Q: What is the target, and where does the binder sit on it?

A: The target is HPr, a bacterial phosphocarrier protein involved in sugar uptake. The binder, a nanobody, is modelled against its C-terminal helix and the neighbouring surface.

Q: The target sequence is: MSEISQTVKITYESGLHARASTEFVRLAQRFEAEIKVSRSDGIGVDGKSIIAVMTLGAQLGDEIVIETVGSDAAEALEALIQLVRLDFHGV

The starting nanobody is: EVQLVESGGGVVQPGGSLRLSCAASGFTISRYVLYWYRQAAGIERELIASIIHKDITMYVDSVKGRFTISRDNSENTMYLQMNSLRAEDTGLYYCTAKPGTGSNVGTLEGAYWGQGTLVTVSS

Predicted starting complex, target first:
């Protein structure tokens, strides 16, 4: 199992507000992988904690880095990147 | 030879339904991330639905609740059920397949694309 990561830009107009963070965490919790999320210069937070993800303060135009480790890490990373690109289903 | 062939497009009235098919050959879809994109005239292609391992599905907000992506691994085919169609759903619909693991996670590098099938929603 290897660590993988990818950078994705926030395109959702409201950014990582409470509802978007909730959608992110709900999806992340479906995977066994450890998931960390950071801003470009920040320390990674637990991607399965709503409070931690909200605390990132990521807004429209900001980039976040999603890092996954575990048996389903690649699937988790793909899913989370796609969720961000789909603007968290417009929540 | 790898191919994705879309079918099922056509002309339909608003409120109607269509089912798109994407038949794959030359590879087994069960190990791939599968997508539907659409492109309206004069606009860039947009991702509208995806299906990932263990049948995790995602949709853009404008189609959520109306469209359902699915796959049948025994027929090596992906589907898009489109209900309650609206004029803004008019466009060319592409299916796309990408390996579910590897160095290209989060990108479309190495993805296979179909030729597209046209959906026209008009009264």

What kind of evidence is there?

A: All structures and binding effects here come from computer models, with nothing measured. Numbering runs sequentially along each chain rather than following an antibody scheme. Each step makes one replacement in the current lead, the best nanobody so far, and is compared with it.

Q: Consider glycine 106 to asparagine in CDR3, where the glycine backbone hydrogen-bonds to HPr's Glu78 and Arg85. Does it raise, lower, or preserve predicted binding?

A: It lowers it, so the starting design stays. The variant has no reliable docked arrangement, possibly because a side chain hinders the backbone's close approach.

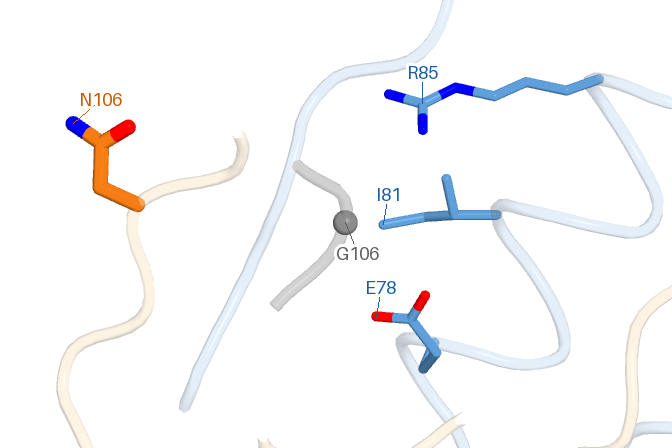
Glycine 106 to asparagine, overlaid on the earlier pose, with the old residue gray, the new orange, and HPr's Glu78, Ile81 and Arg85 blue. The close-ups each come from a single predicted structure, whose polar contacts are dashed; the text goes by what most predictions agree on, which may be fewer bonds.

Q: Tyr59 in CDR2 only grazes HPr's Leu86 and His89. Is binding impaired by tyrosine 59 to phenylalanine?

A: No, it is predicted to be preserved. Phenylalanine brushes the same residues, suggesting that the hydroxyl contributes little. A tie leaves the current lead in place.

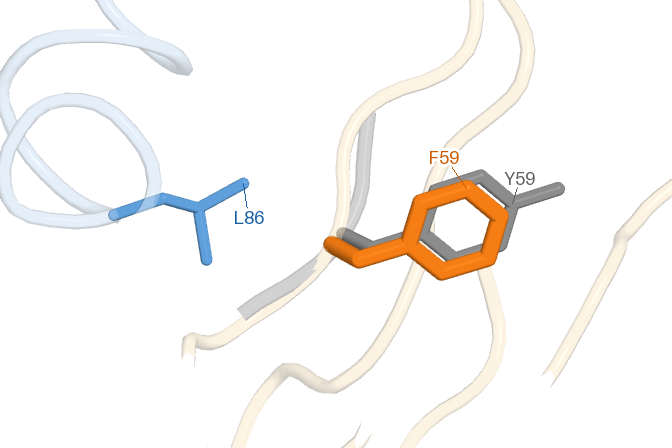
Tyrosine 59 to phenylalanine, beside HPr's Leu86.

Q: Val33 in CDR1 rests against HPr's Glu78. Is valine 33 to lysine bad news for binding?

A: Yes, predicted binding falls, and valine stays. No convincing pose emerges. Despite the nearby glutamate, a long, charged side chain may be hard to accommodate here.

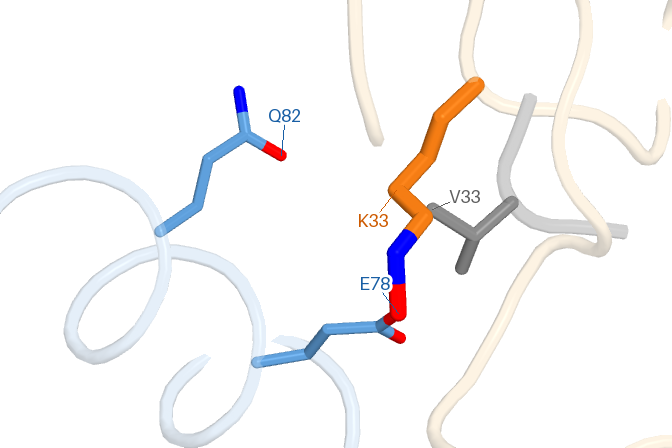
Valine 33 to lysine, with HPr's Glu78 and Gln82.

Q: Ile56 in CDR2 nestles against HPr's Leu27, Arg30 and Phe31. True or false: isoleucine 56 to glutamine would boost affinity.

A: False; predicted affinity drops sharply, and isoleucine stays. The variant cannot be placed with confidence. A polar amide is probably a poor match for this largely hydrophobic patch.

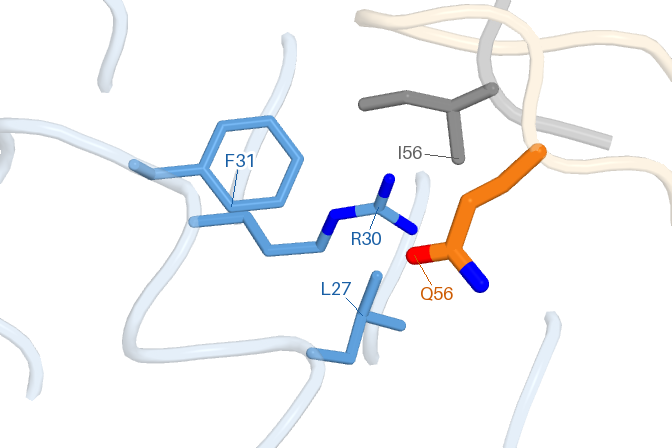
Isoleucine 56 to glutamine, with HPr's Leu27, Arg30 and Phe31.

Q: Consider glycine 102 to arginine, at a CDR3 position with no lasting target contact. Does binding rise, fall, or hold?

A: It rises greatly in the prediction, making this the current lead. Arg102 hydrogen-bonds to HPr's Ser2 and to the backbone of Ser2 and Glu3, and lies against Ile4. Its reach and hydrogen-bond donors likely provide a new anchor at the target's N-terminus.

Elsewhere, the binder's Leu47 meets HPr's Gln82, and its Tyr59 backbone bonds to HPr's His89. Its Val33 loses packing, and its Tyr35 a hydrogen bond, with HPr's Glu78.

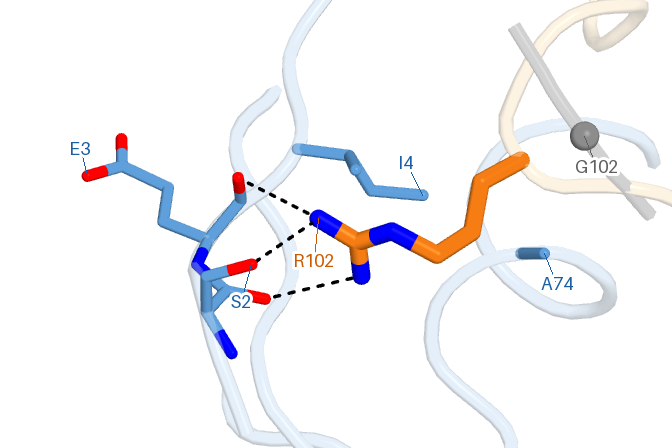
Glycine 102 to arginine, with HPr's Ser2, Glu3, Ile4 and Ala74.

Q: Is binding impaired by glycine 106 to tyrosine, where the binder's backbone bonds to HPr's Glu78 and Arg85?

A: Yes, the predicted loss is severe, so glycine stays. There is no dependable pose, and the ring may simply be too large to fit against the helix.

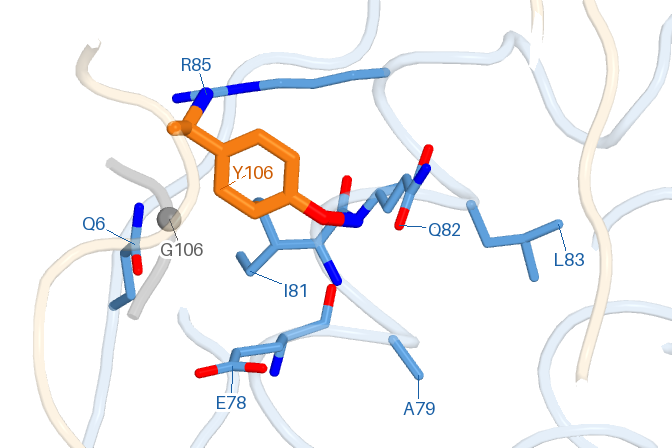
Glycine 106 to tyrosine, with HPr residues including Glu78, Ile81, Gln82 and Arg85.

Q: At that same backbone contact, is glycine 106 to phenylalanine bad news?

A: Yes, very bad news for predicted binding, and it is set aside. The pose is again uncertain, which points to bulk rather than tyrosine's hydroxyl as the problem.

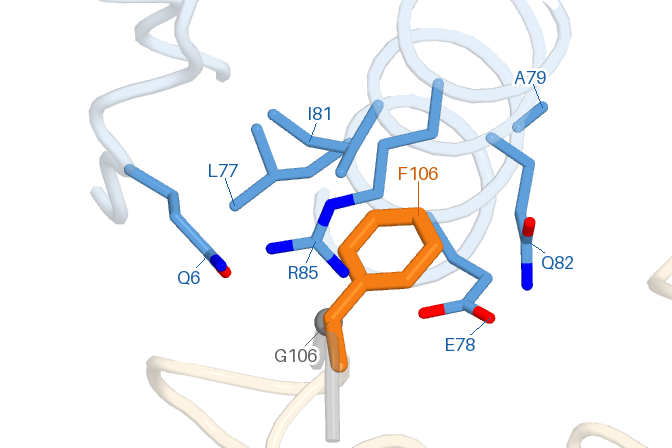
Glycine 106 to phenylalanine, with HPr residues including Glu78, Ile81 and Arg85.

Q: The binder's Val33 now only skims HPr's Glu78. True or false: valine 33 to phenylalanine would boost affinity.

A: False; computed affinity stays about level, and valine remains. The ring presses on HPr's Glu75 and Glu78. Other binder residues gain contacts with the target's Glu78 and Leu86 but lose them with Gln82, so the changes may cancel.

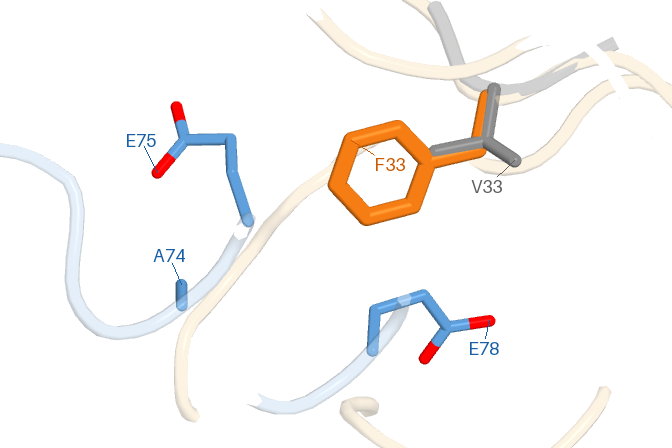
Valine 33 to phenylalanine, with HPr's Ala74, Glu75 and Glu78.

Q: Consider lysine 98 to histidine in CDR3, where lysine forms a salt bridge with HPr's Glu78. Does it raise, lower, or preserve binding?

A: It lowers predicted binding, so lysine stays. His98 makes no consistent target contact. The binder's Tyr35 regains its bond to HPr's Glu78 amid other shifts, but shorter, mostly neutral histidine apparently cannot stand in for lysine.

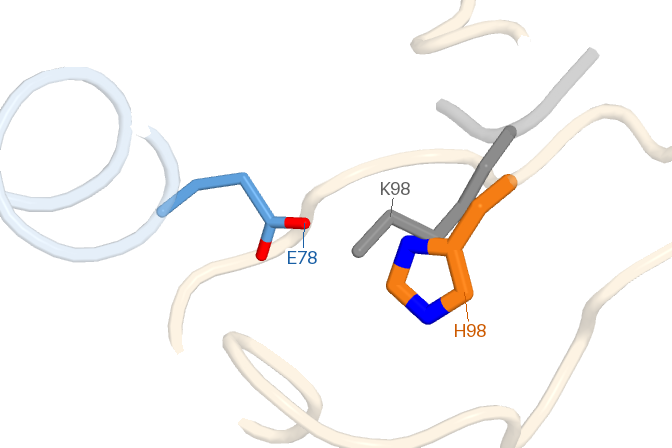
Lysine 98 to histidine, with HPr's Glu78.

Q: Is binding impaired by lysine 98 to alanine, at the same salt bridge?

A: Yes, heavily in the prediction, and lysine again stays. No trustworthy pose appears. Alanine has neither charge nor reach, supporting the idea that the bridge is an important anchor.

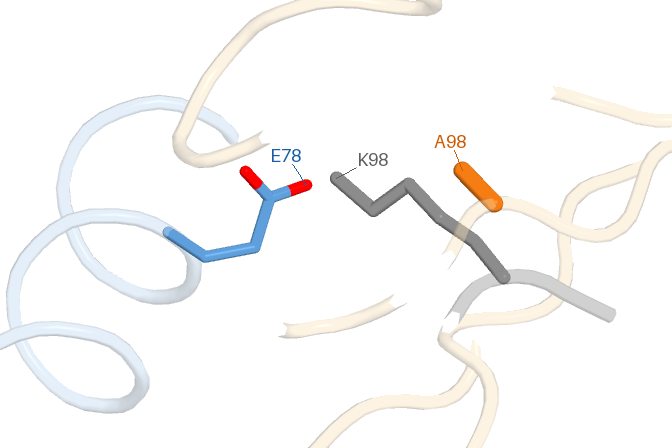
Lysine 98 to alanine, with HPr's Glu78.

Q: Ser50 in CDR2 hydrogen-bonds to HPr's Gln82. Is serine 50 to aspartate bad news?

A: Yes, modelled binding is far weaker, and serine is kept. The docking is unresolved, perhaps because burying a negative charge here is costly.

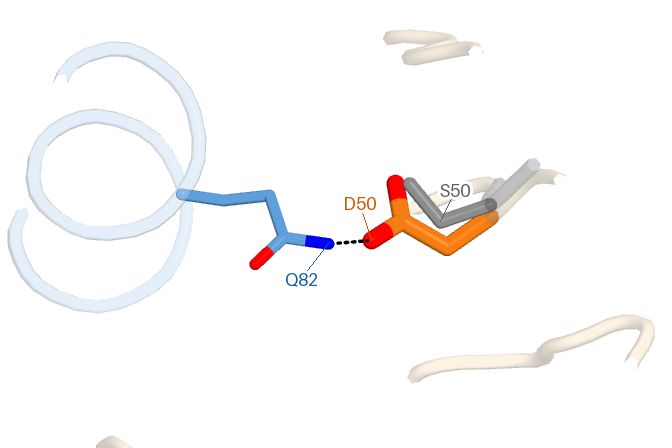
Serine 50 to aspartate, with HPr's Gln82.

Q: Asn104 in CDR3 hardly reaches HPr's Glu78. True or false: asparagine 104 to tyrosine would boost affinity.

A: False; expected affinity goes down, and asparagine stays. Tyrosine's contact is just as marginal. The binder's Tyr35 regains its bond to HPr's Glu78, but its Arg102 loses the bond to HPr's Ser2 backbone, and its Leu47 leaves HPr's Gln82. The cost may therefore be indirect.

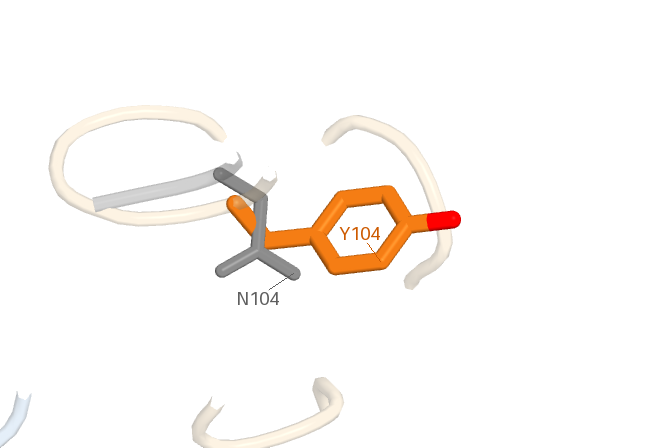
Asparagine 104 to tyrosine, with no target residue close enough to draw.

Q: Consider tyrosine 35 to aspartate in CDR1, where tyrosine now lightly brushes HPr's Glu78 and Gln82. Does binding rise, fall, or hold?

A: It is predicted to hold, so tyrosine remains. Asp35 hydrogen-bonds to HPr's Gln82, and the binder gains packing on the target's Glu78, Leu86 and Gly90. These contacts do not explain the lack of improvement.

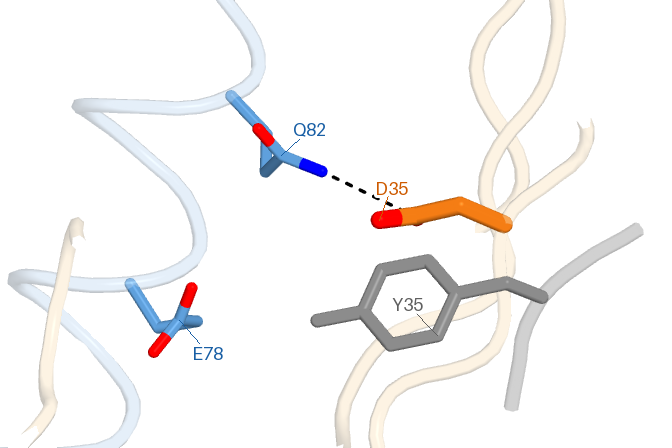
Tyrosine 35 to aspartate, with HPr's Glu78 and Gln82.

Q: Gly100 in CDR3 has no stable contact with HPr. Is binding impaired by glycine 100 to leucine?

A: Not at all; predicted binding is enhanced, and this becomes the current lead, retaining Arg102. Leu100 lies against HPr's Ala74, Glu75 and Glu78, and probably helps by covering the alanine and the glutamates' nonpolar stems.

The binder's Tyr35 also bonds to HPr's Glu78, and its Leu47 and Val60 meet HPr's Leu86. In exchange, Leu47 leaves the target's Gln82, and Tyr59 loses its bond to the target's His89.

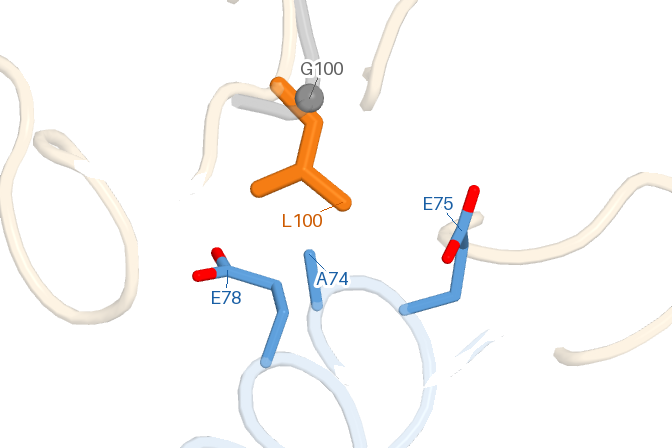
Glycine 100 to leucine, with HPr's Ala74, Glu75 and Glu78.

Q: The binder's Gly106 still bonds through its backbone to HPr's Glu78 and Arg85. Is glycine 106 to leucine bad news?

A: Yes, computed binding falls steeply, and glycine stays. Leucine keeps the bond to HPr's Glu78 and packs against Glu78 and Ile81, but the Arg85 bond disappears and contacts shift elsewhere. Making room for it seems to disturb the wider fit.

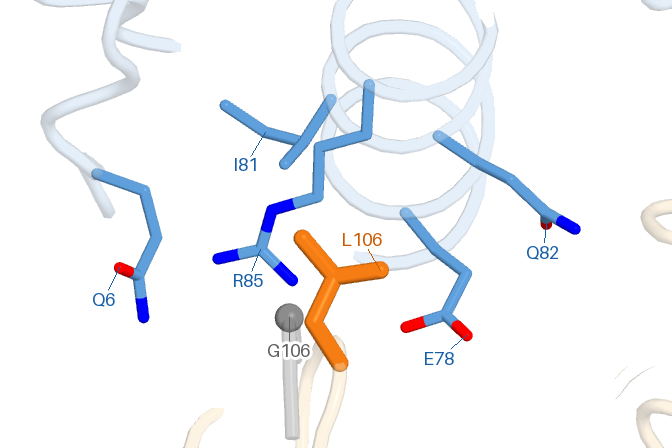
Glycine 106 to leucine, with HPr residues including Glu78, Ile81 and Arg85.

Q: Val105 in CDR3 touches HPr's Ala74, Leu77 and Glu78, and its backbone hydrogen-bonds to HPr's Gln6. True or false: valine 105 to glutamine would boost affinity.

A: False; predicted affinity is about level, so valine remains. Glutamine keeps those contacts, although some binder packing on HPr's Leu86 and Gly90 is lost. The position may be tolerant because its hydrogen bond comes from the backbone.

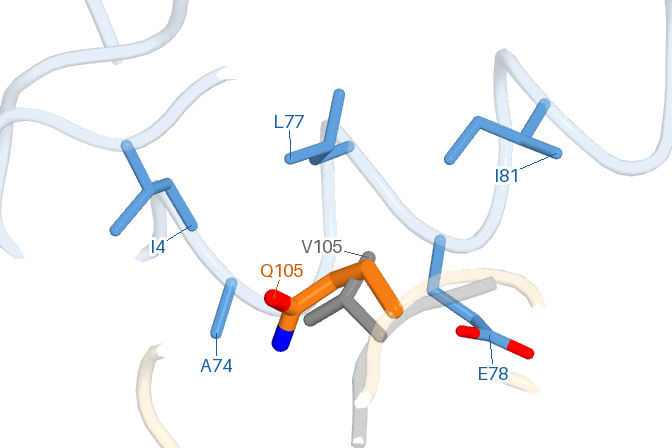
Valine 105 to glutamine, with HPr residues including Ala74, Leu77 and Glu78.

Q: Consider methionine 58 to leucine in CDR2, where methionine contacts HPr's Leu27, Ala79, Gln82, Leu83 and Leu86. Does it raise, lower, or preserve binding?

A: It raises predicted binding, and Leu58 joins Leu100 and Arg102 in the current lead. Leucine packs against only HPr's Ala79, Gln82 and Leu83, so contacts alone do not explain the gain. Perhaps the less flexible side chain costs less to hold in place.

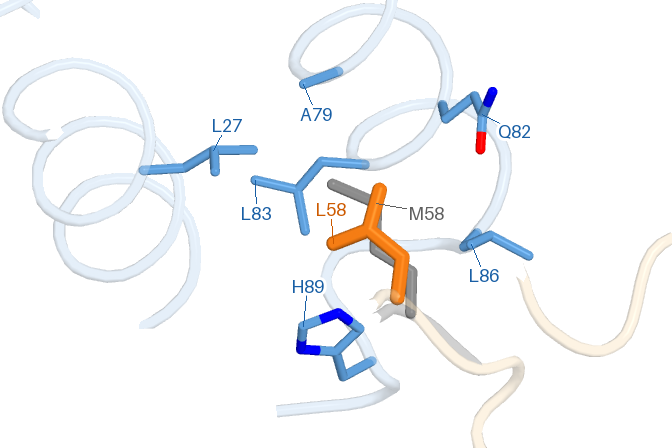
Methionine 58 to leucine, with HPr residues including Leu27, Ala79, Gln82, Leu83 and Leu86.

Q: Is binding impaired by glycine 106 to arginine, at the backbone contact with HPr's Glu78 and Arg85?

A: Yes, greatly in the model, and the current lead stands. Arginine touches HPr's Gln6, bonds to its Thr7 backbone and keeps the Glu78 bond, but loses Arg85. The binder's Ser50 and Val105 also lose their respective bonds to HPr's Gln82 and Gln6. Once more, a side chain here appears to disrupt the fit.

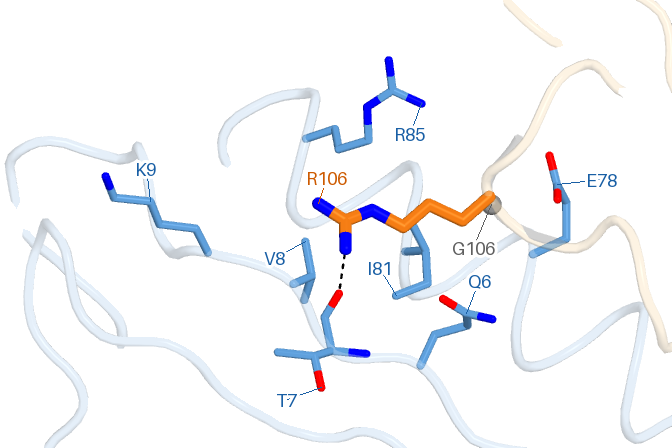
Glycine 106 to arginine, with HPr residues including Gln6, Thr7, Glu78 and Arg85.

Q: Which design ranks best overall?

A: The one combining glycine 102 to arginine, glycine 100 to leucine and methionine 58 to leucine. It has a confidently modelled interface and is predicted to bind far better than the start.

Its sequence is: EVQLVESGGGVVQPGGSLRLSCAASGFTISRYVLYWYRQAAGIERELIASIIHKDITLYVDSVKGRFTISRDNSENTMYLQMNSLRAEDTGLYYCTAKPLTRSNVGTLEGAYWGQGTLVTVSS

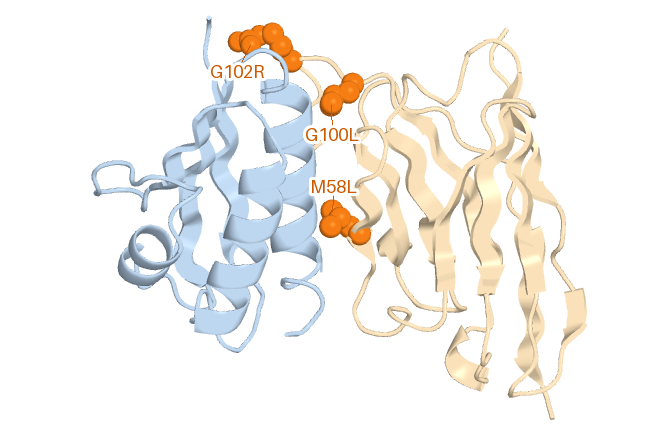
The final complex, with HPr pale blue, the nanobody pale orange and the side chains that differ from the start as orange spheres.

Q: What does this target want from a binder?

A: The predictions favor a close fit around HPr's Glu78, with the binder's Lys98 supplying a positive charge and its Gly106 a bare backbone that also reaches HPr's Arg85. They favor aliphatic side chains at binder positions 56, 58 and 100: isoleucine on the patch around HPr's Phe31, and leucines along its C-terminal helix. Small, neutral Ser50 suits the target's Gln82, while long Arg102 reaches its N-terminus.

Binder positions 35, 59 and 105 tolerate the replacements tried, and position 33 accepts phenylalanine. The predictions argue against lysine at 33, tyrosine at 104 and, more strongly, aspartate at 50, glutamine at 56, stripping away the side chain at 98, or adding bulk at 106.